Residue-Level Changes in a Minibinder Directed at the ImpE Avirulence Locus Protein

The target is the protein of avirulence locus ImpE, from Enterobacteriaceae, and the binder is a minibinder of 70 residues.

Target sequence: MESLLAALACHDDTGEVDKHRNTALEAITDTGGQWNGGAFDWASDSDSRLGPVLELVTGGVYIWLPFSQIRSLESPQPTRLTDLLWKPINITLMNGDTHGAWLFTRYSGSESASDALRLCRETAWQDGPGETTVRALGQKVWLTSHGDISLLDMTHCTFHAQENDGA

Starting design: NNSSRRGFMKAKSLEVNGKKVYLMFFFYGDEVTVRIFWKGKAYTLRKRSSDREEAIEETIEEVREFVERN

Predicted structure:
Amino acid sequence: MESLLAALACHDDTGEVDKHRNTALEAITDTGGQWNGGAFDWASDSDSRLGPVLELVTGGVYIWLPFSQIRSLESPQPTRLTDLLWKPINITLMNGDTHGAWLFTRYSGSESASDALRLCRETAWQDGPGETTVRALGQKVWLTSHGDISLLDMTHCTFHAQENDGA
Amino acid sequence: NNSSRRGFMKAKSLEVNGKKVYLMFFFYGDEVTVRIFWKGKAYTLRKRSSDREEAIEETIEEVREFVERN
């Protein structure tokens, strides 16, 4: 977790960012789970600056929460135009604690993009600095082993418990 | 414990004809899924391999050829 946060916090020093990002990505394990659309063996945000990290707001504070700390996410079906930007969710952590939060459903920077990206009708990817940065615009999407998950469409998601180093 | 039971991710890019192609590798057991980002679109390549470095090297060459033809 700390190395992933260090990679996310780097200020576009491409050599250091690339090292931190790959170190963090290579250390990540067991992001499998289930969502309302089915099961998956692994998941990652399609924006490589995040990867297996969820960005959210809780208690008015913006935080990064690794998938490894999440047991489940629950949200109502989207019904408001603002749900295209963010929606309410309940997060249950691996320790059982539950928190209310706001989940981003559109990538930041999309407000100046095409209508399709602004309105979450599609996702597009653009080059970033260095060798490891892909920036996403439009509808926020997780890549999974069994297809992509749109965070706008996700109303239920559970992650498998993280049991390191099985025999 | 062994690494074949755990997921593993790696990000990498290559340059072909002056354009960057971004790759995100996902290893799970012997399954390798590669998401290839090029010209604003994403493509998926799936293969099986027990040698992660070899899979990366093979994928890079496959992607280079794909990009050069399109």
């Amino acid at each position: 977790m700390e190395s992933l946060l260090a990679a996310l916090a780097c200020h576009d020093d491409t050599g250091e960012v690339d090292k931190h990002r790959n170190t963090a990505l290579e250390a990540i394990t067991d992001t499998g789970g289930q969502w309302n659309g089915g099961a998956f063996d692994w998941a990652s945000d399609s924006d490589s600056r995040l990867g297996p990290v969820l960005e959210l707001v809780t208690g008015g504070v913006y935080i990064w929460l690794p998938f490894s700390q999440i047991r489940s996410l629950e949200s109502p079906q989207p019904t408001r135009l603002t749900d295209l930007l963010w929606k309410p969710i309940n997060i249950t952590l691996m320790n059982g604690d539950t928190h209310g939060a706001w989940l981003f459903t559109r990538y930041s920077g999309s407000e100046s993009a095409s209508d399709a990206l602004r309105l979450c009708r599609e996702t597009a990817w653009q080059d970033g600095p260095g060798e490891t940065t892909v920036r996403a615009l439009g509808q926020k999407v997780w890549l999974t082993s069994h297809g992509d998950i749109s965070l706008l469409d996700m109303t239920h998601c559970t992650f498998h418990a993280q049991e390191n180093d099985g025999a | 414990n062994n690494s074949s039971r755990r997921g593993f991710m790696k990000a990498k890019s290559l340059e072909v004809n002056g354009k960057k192609v971004y790759l995100m590798f996902f290893f799970y057991g012997d399954e390798v899924t590669v998401r290839i980002f090029w010209k604003g679109k994403a493509y998926t390549l799936r293969k099986r391999s027990s040698d992660r470095e070899e899979a990366i090297e093979e994928t890079i060459e496959e992607v280079r050829e794909f990009v050069e033809r399109n």

All structures and effects described here were computed, the effects from scores of the modelled interface, and none was measured by experiment.

The first trial makes the mutation tyrosine 22 to asparagine, in strand 2 of the binder. It is predicted to improve binding by a large margin, and it enters the working design. Tyr22 packs on the target's Thr132, Thr133 and Val134. Asn22 keeps only the Val134 packing but hydrogen-bonds to the target's Asp127, while the binder's Lys20 gains a hydrogen bond to the backbone of Glu131. The binder's Ala11 loses its contacts with the target's Asn22 and Thr132. A small polar side chain probably suits this polar, partly acidic patch better than a bulky ring.

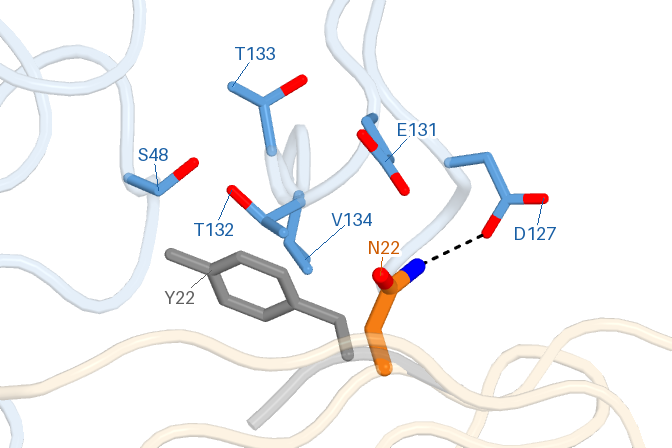
Tyrosine 22 to asparagine, with the old side chain in gray, the new one in orange and target residues, among them Asp127, Thr132 and Val134, in blue. Throughout, dashed lines are the polar contacts of just the one model drawn; the text follows the consensus of the predictions, so the two can differ.

In the second trial the mutation is alanine 11 to leucine, in strand 1. The modelled interaction gets stronger, and the working design now carries Leu11 as well as Asn22. Ala11 hardly reaches the target's Thr132, whereas Leu11 packs against it. Nearby, the binder's Phe8 gains a backbone-to-backbone hydrogen bond with the target's Ile28 and packs on Ile28 and Thr29. The likely reason is size: the longer hydrophobic side chain fills space that alanine leaves open.

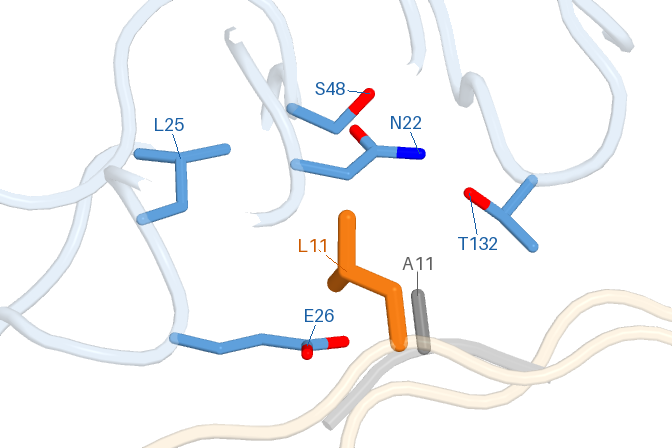
Alanine 11 to leucine, shown with target residues including Leu25, Glu26 and Thr132.

The third trial takes phenylalanine 37 to lysine, in strand 3. This mutation is predicted to destabilize the complex severely, and the working design keeps Phe37. There, Phe37 packs on the target's Trp125 and Val134. With Lys37 the model no longer settles on a trustworthy placement of the binder, so no new contacts can be read. A charged side chain is presumably a poor substitute for an aromatic one against a tryptophan and a valine.

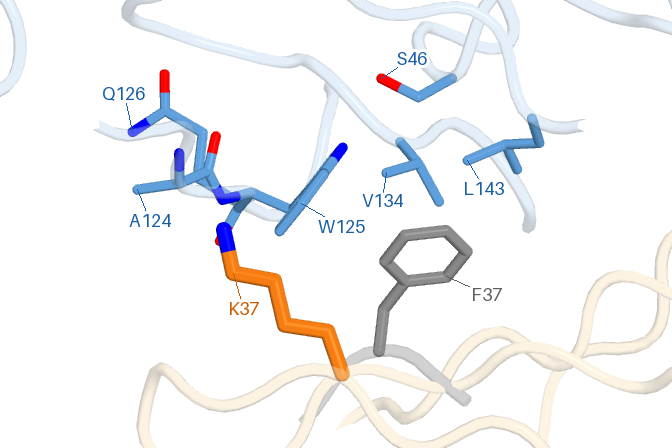
Phenylalanine 37 to lysine, with the variant laid onto the earlier design's pose near the target's Trp125 and Val134.

Trial four returns to position 11 with the mutation leucine 11 to threonine. The variant is less likely to bind, by the model, and Leu11 stays. Thr11 exchanges packing on the target's Thr132 for a hydrogen bond to the same residue. Around it, the binder's Phe8 loses its packing on Thr29 and Asp30, and Lys10 its packing on Glu26. The new hydrogen bond does not appear to make up for the smaller hydrophobic surface.

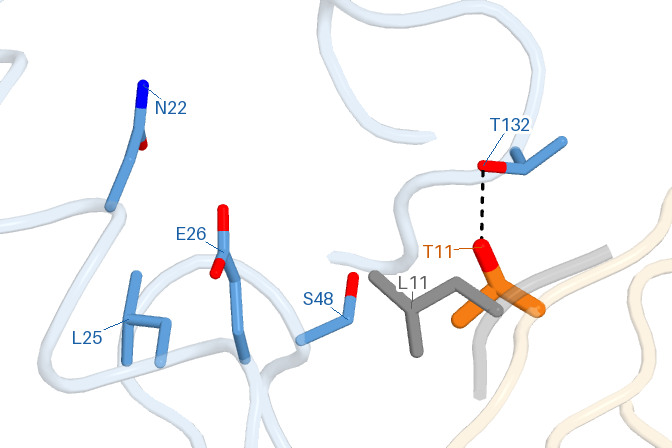
Leucine 11 to threonine, shown with target residues including Leu25, Glu26 and Thr132.

The fifth trial tests tyrosine 28 to isoleucine, at the end of strand 2. The mutation is predicted to impair binding, so Tyr28 remains. In the working design Tyr28 packs on the target's Asp30, Asp41 and Trp42; Ile28 still packs on Asp41 and Trp42 but no longer on Asp30. Isoleucine is hydrophobic too, so what is missed may be the aromatic ring, which can stack on a tryptophan, or the polar hydroxyl group beside the aspartates.

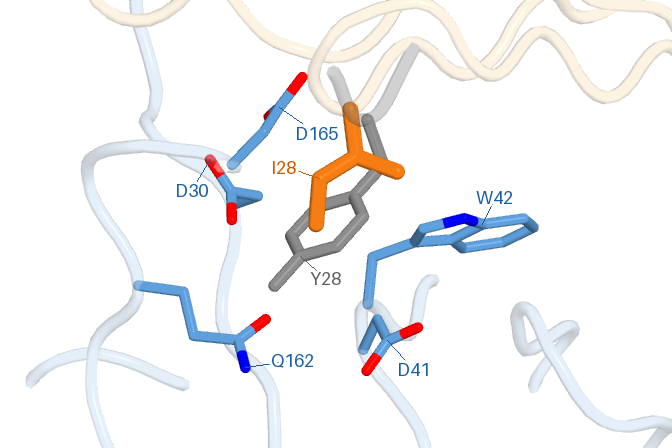
Tyrosine 28 to isoleucine, shown with target residues including Asp30, Asp41 and Trp42.

In trial six, arginine 35 in strand 3 is changed to tyrosine. The mutation leaves predicted binding about where it was, and Arg35 is kept. Arg35 packs on the target's Leu143 and forms a salt bridge with Asp148. Tyr35 also packs on Leu143 and replaces the salt bridge with a hydrogen bond to Asp148. The binder's Phe8 loses its contacts with Ile28 and Thr29. Tyrosine can offer both a hydrophobic face and a polar group, which may be why the exchange costs so little.

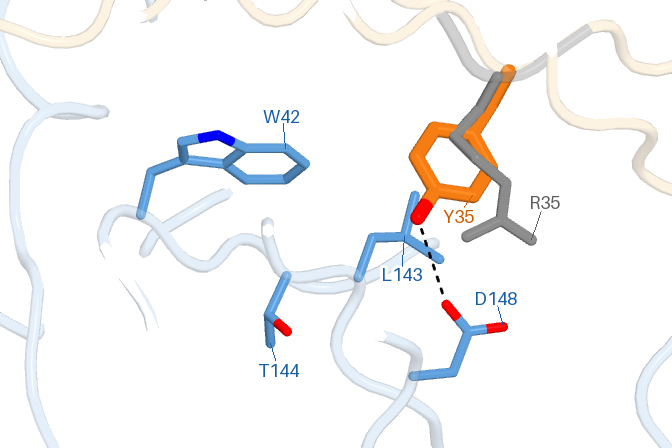
Arginine 35 to tyrosine, shown with the target's Leu143, Thr144 and Asp148.

The seventh trial carries the mutation arginine 46 to asparagine, in strand 4. It makes no clear difference to the prediction, and the working design is unchanged. Arg46 hydrogen-bonds to the backbone of the target's Ser145; the shorter Asn46 has no lasting contact with the target. That single hydrogen bond therefore seems to contribute little.

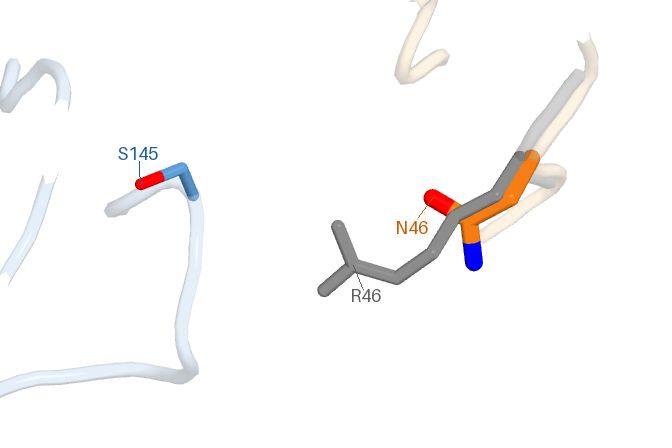
Arginine 46 to asparagine, shown with the target's Ser145.

Trial eight goes back to position 37 with phenylalanine 37 to leucine. The modelled interaction becomes much weaker, and Phe37 is retained. The packing on the target's Trp125 and Val134 has no readable replacement, because the model again fails to place the variant with confidence. Leucine is hydrophobic but lacks a ring, which suggests that hydrophobic character alone is not enough here.

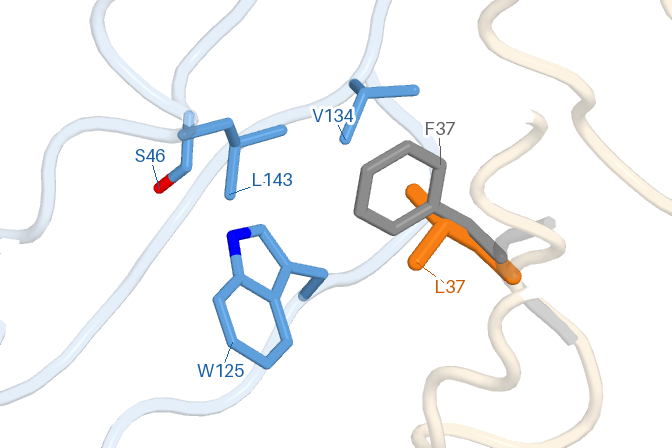
Phenylalanine 37 to leucine, shown with target residues including Trp125 and Val134.

The ninth trial applies the same exchange elsewhere, phenylalanine 26 to leucine in strand 2. The variant is far less likely to bind, by the model, and Phe26 stays. Phe26 packs on the target's Trp42, Ser44 and Leu143, of which Leu26 keeps only Trp42. The binder's Phe8 loses its contacts with Ile28 and Thr29 and packs on Glu26 instead, while Leu11 gains packing on Ser48 and Lys20 on Glu131. Leucine is probably too small to span the surface that the phenylalanine covers.

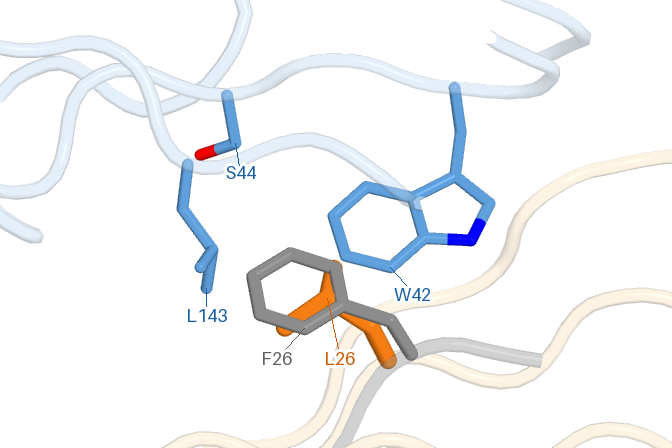
Phenylalanine 26 to leucine, shown with the target's Trp42, Ser44 and Leu143.

Trial ten makes the mutation alanine 42 to methionine, in strand 4. It is predicted to stabilize the complex, and Met42 joins Asn22 and Leu11 in the working design. Ala42 packs only on the target's Trp125, while Met42 packs on both Trp125 and Leu143. The binder's Arg35 also gains a hydrogen bond to the backbone of Thr144. The longer hydrophobic side chain plausibly helps by covering more of this hydrophobic surface.

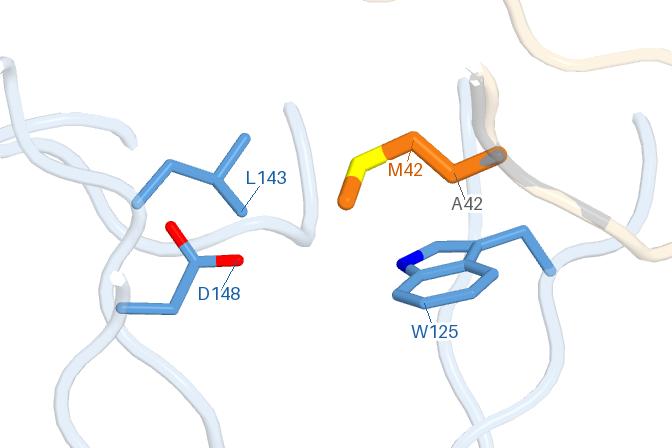
Alanine 42 to methionine, shown with the target's Trp125, Leu143 and Asp148.

The eleventh trial replaces glycine 29 with arginine, in a loop of the binder. Predicted binding is essentially unaffected, and Gly29 is kept. Neither side chain has a lasting contact with the target, which fits the result. The neighbouring Tyr28 loses its packing on the target's Asp30, as it does when isoleucine takes its place; here that loss brings no clear penalty, so it is unlikely to account for the fifth trial by itself.

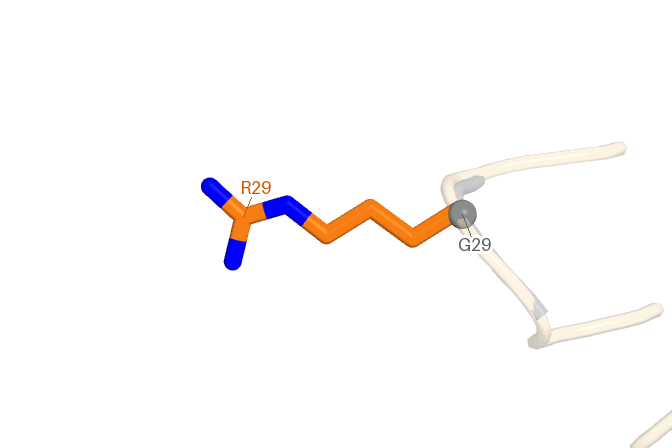
Glycine 29 to arginine, at a site with no target residue close enough to be drawn.

In trial twelve the mutation is arginine 46 to lysine. The model sees no real change, and Arg46 remains. In the current working design Arg46 has only slight contact with the target's Ser145, whereas Lys46 hydrogen-bonds to that residue's backbone. Gaining this bond matters as little as losing it did with asparagine, so the position appears tolerant.

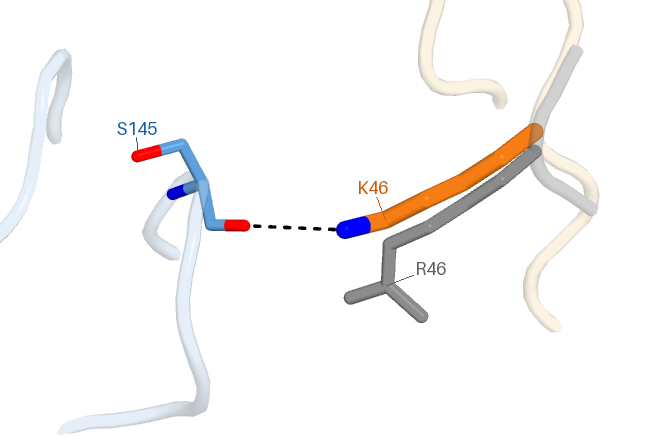
Arginine 46 to lysine, shown with the target's Ser145.

The thirteenth trial changes arginine 35 to methionine. This mutation is predicted to impair binding, and the working design keeps Arg35. Met35 still packs on the target's Leu143, but the salt bridge with Asp148 and the hydrogen bond to the backbone of Thr144 disappear. The binder's Phe8 loses its contacts with Ile28 and Thr29, and Leu11 gains packing on Ser48. Since tyrosine disturbs Phe8 in the same way at no clear cost, the missing polar contacts are the likelier cause.

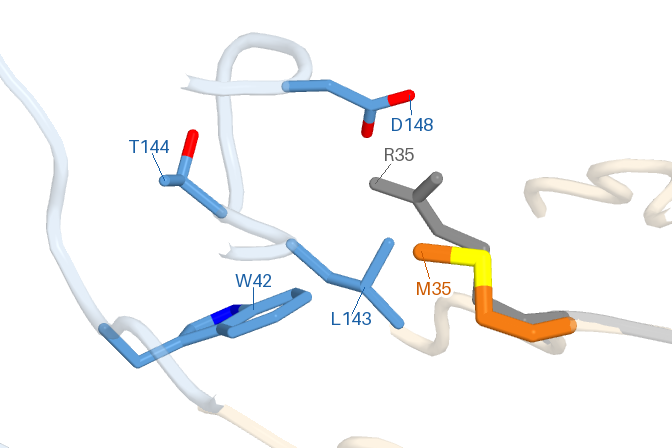
Arginine 35 to methionine, shown with target residues including Leu143, Thr144 and Asp148.

Trial fourteen exchanges arginine 6 for lysine, in the loop before strand 1. The outcome is about even, and Arg6 is retained. Both side chains only graze the target's Thr29 and both are positively charged, so little is altered at the interface.

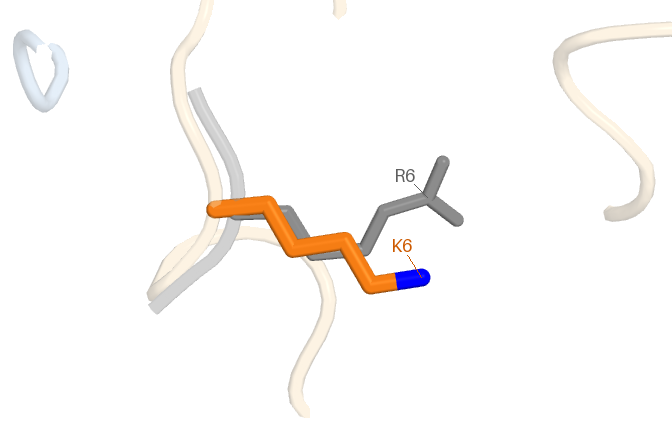
Arginine 6 to lysine, at a site with no target residue close enough to be drawn.

The fifteenth trial tries phenylalanine 37 to alanine. The variant is predicted to bind less well, and Phe37 stays. Ala37 keeps packing on the target's Val134 but loses Trp125. The binder's Phe8 again loses Ile28 and Thr29, while Leu11 gains packing on Ser48 and Met24 on Leu143. Lost aromatic surface is a reasonable explanation for the decline, though the contacts do not show why alanine is penalized less than the larger leucine.

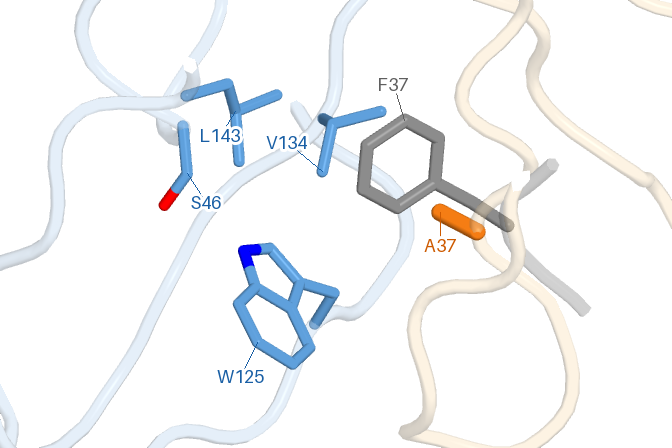
Phenylalanine 37 to alanine, shown with target residues including Trp125, Val134 and Leu143.

Trial sixteen makes the mutation lysine 20 to threonine, in strand 2. The modelled interaction gets weaker, and Lys20 is kept. Thr20 still packs on the target's Asp127 but loses the hydrogen bonds to the backbones of Gly130 and Glu131. Near Thr29 of the target, the binder's Gly7 and Met9 gain backbone hydrogen bonds as Phe8 loses its contacts. Threonine is shorter and uncharged, so it probably serves this acidic stretch less well.

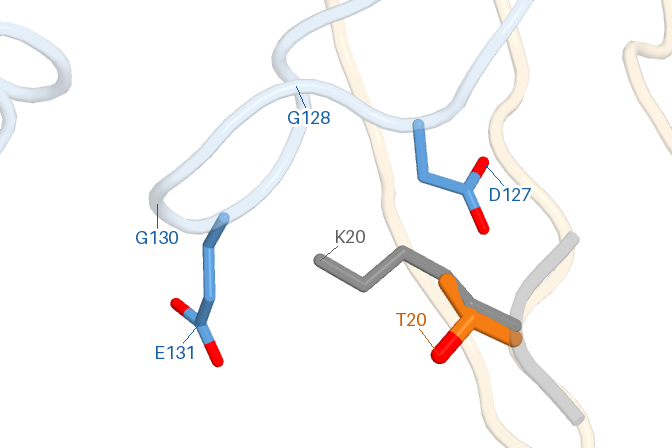
Lysine 20 to threonine, shown with the target's Asp127, Gly128, Gly130 and Glu131.

The best design overall is therefore the one reached in trial ten, with Asn22, Leu11 and Met42, and it is predicted to bind far better than the starting design.

Final design: NNSSRRGFMKLKSLEVNGKKVNLMFFFYGDEVTVRIFWKGKMYTLRKRSSDREEAIEETIEEVREFVERN

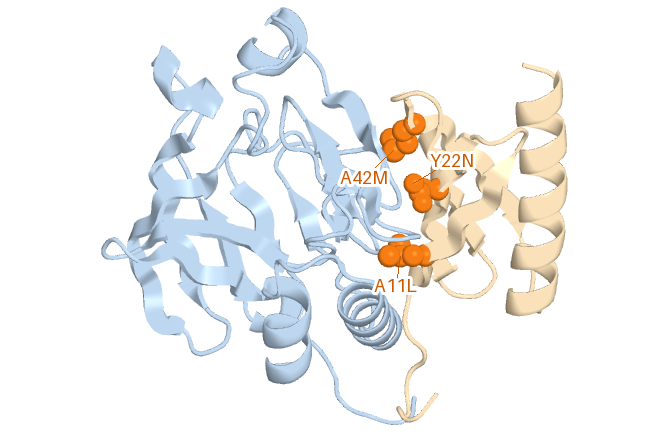
The whole final complex, with the target in pale blue, the binder in pale orange and the side chains that differ from the start as orange spheres.

Taken together, the predictions favor a binder that sets aromatic side chains against the target's hydrophobic patches. Phe37 faces Trp125 and Val134, and lysine, leucine and alanine all do worse there. Phe26 covers Trp42, Ser44 and Leu143, where leucine falls far short, and Tyr28 is preferred to isoleucine beside Asp41 and Trp42. Around these, mid-sized hydrophobic side chains help: leucine at position 11, against Thr132, ranks above both alanine and threonine, and methionine at position 42 outranks alanine by reaching Leu143 as well as Trp125.

The polar edge asks for something different. Near Asp127, asparagine at position 22 is strongly favored over tyrosine, and lysine at position 20 over threonine. Position 35 seems to need a side chain that can pack on Leu143 and also make a polar contact with Asp148: arginine and tyrosine are about equal, while methionine is worse. Positions 6, 29 and 46 tolerate the mutations tried and offer little to gain from them. What the predictions advise against is trimming the aromatic side chains, placing a charge at position 37, or giving up polar contacts along the acidic stretches. Several of the weaker variants also lose Phe8's contacts with Ile28 and Thr29, but so does the neutral change to Tyr35, so the importance of those contacts remains uncertain.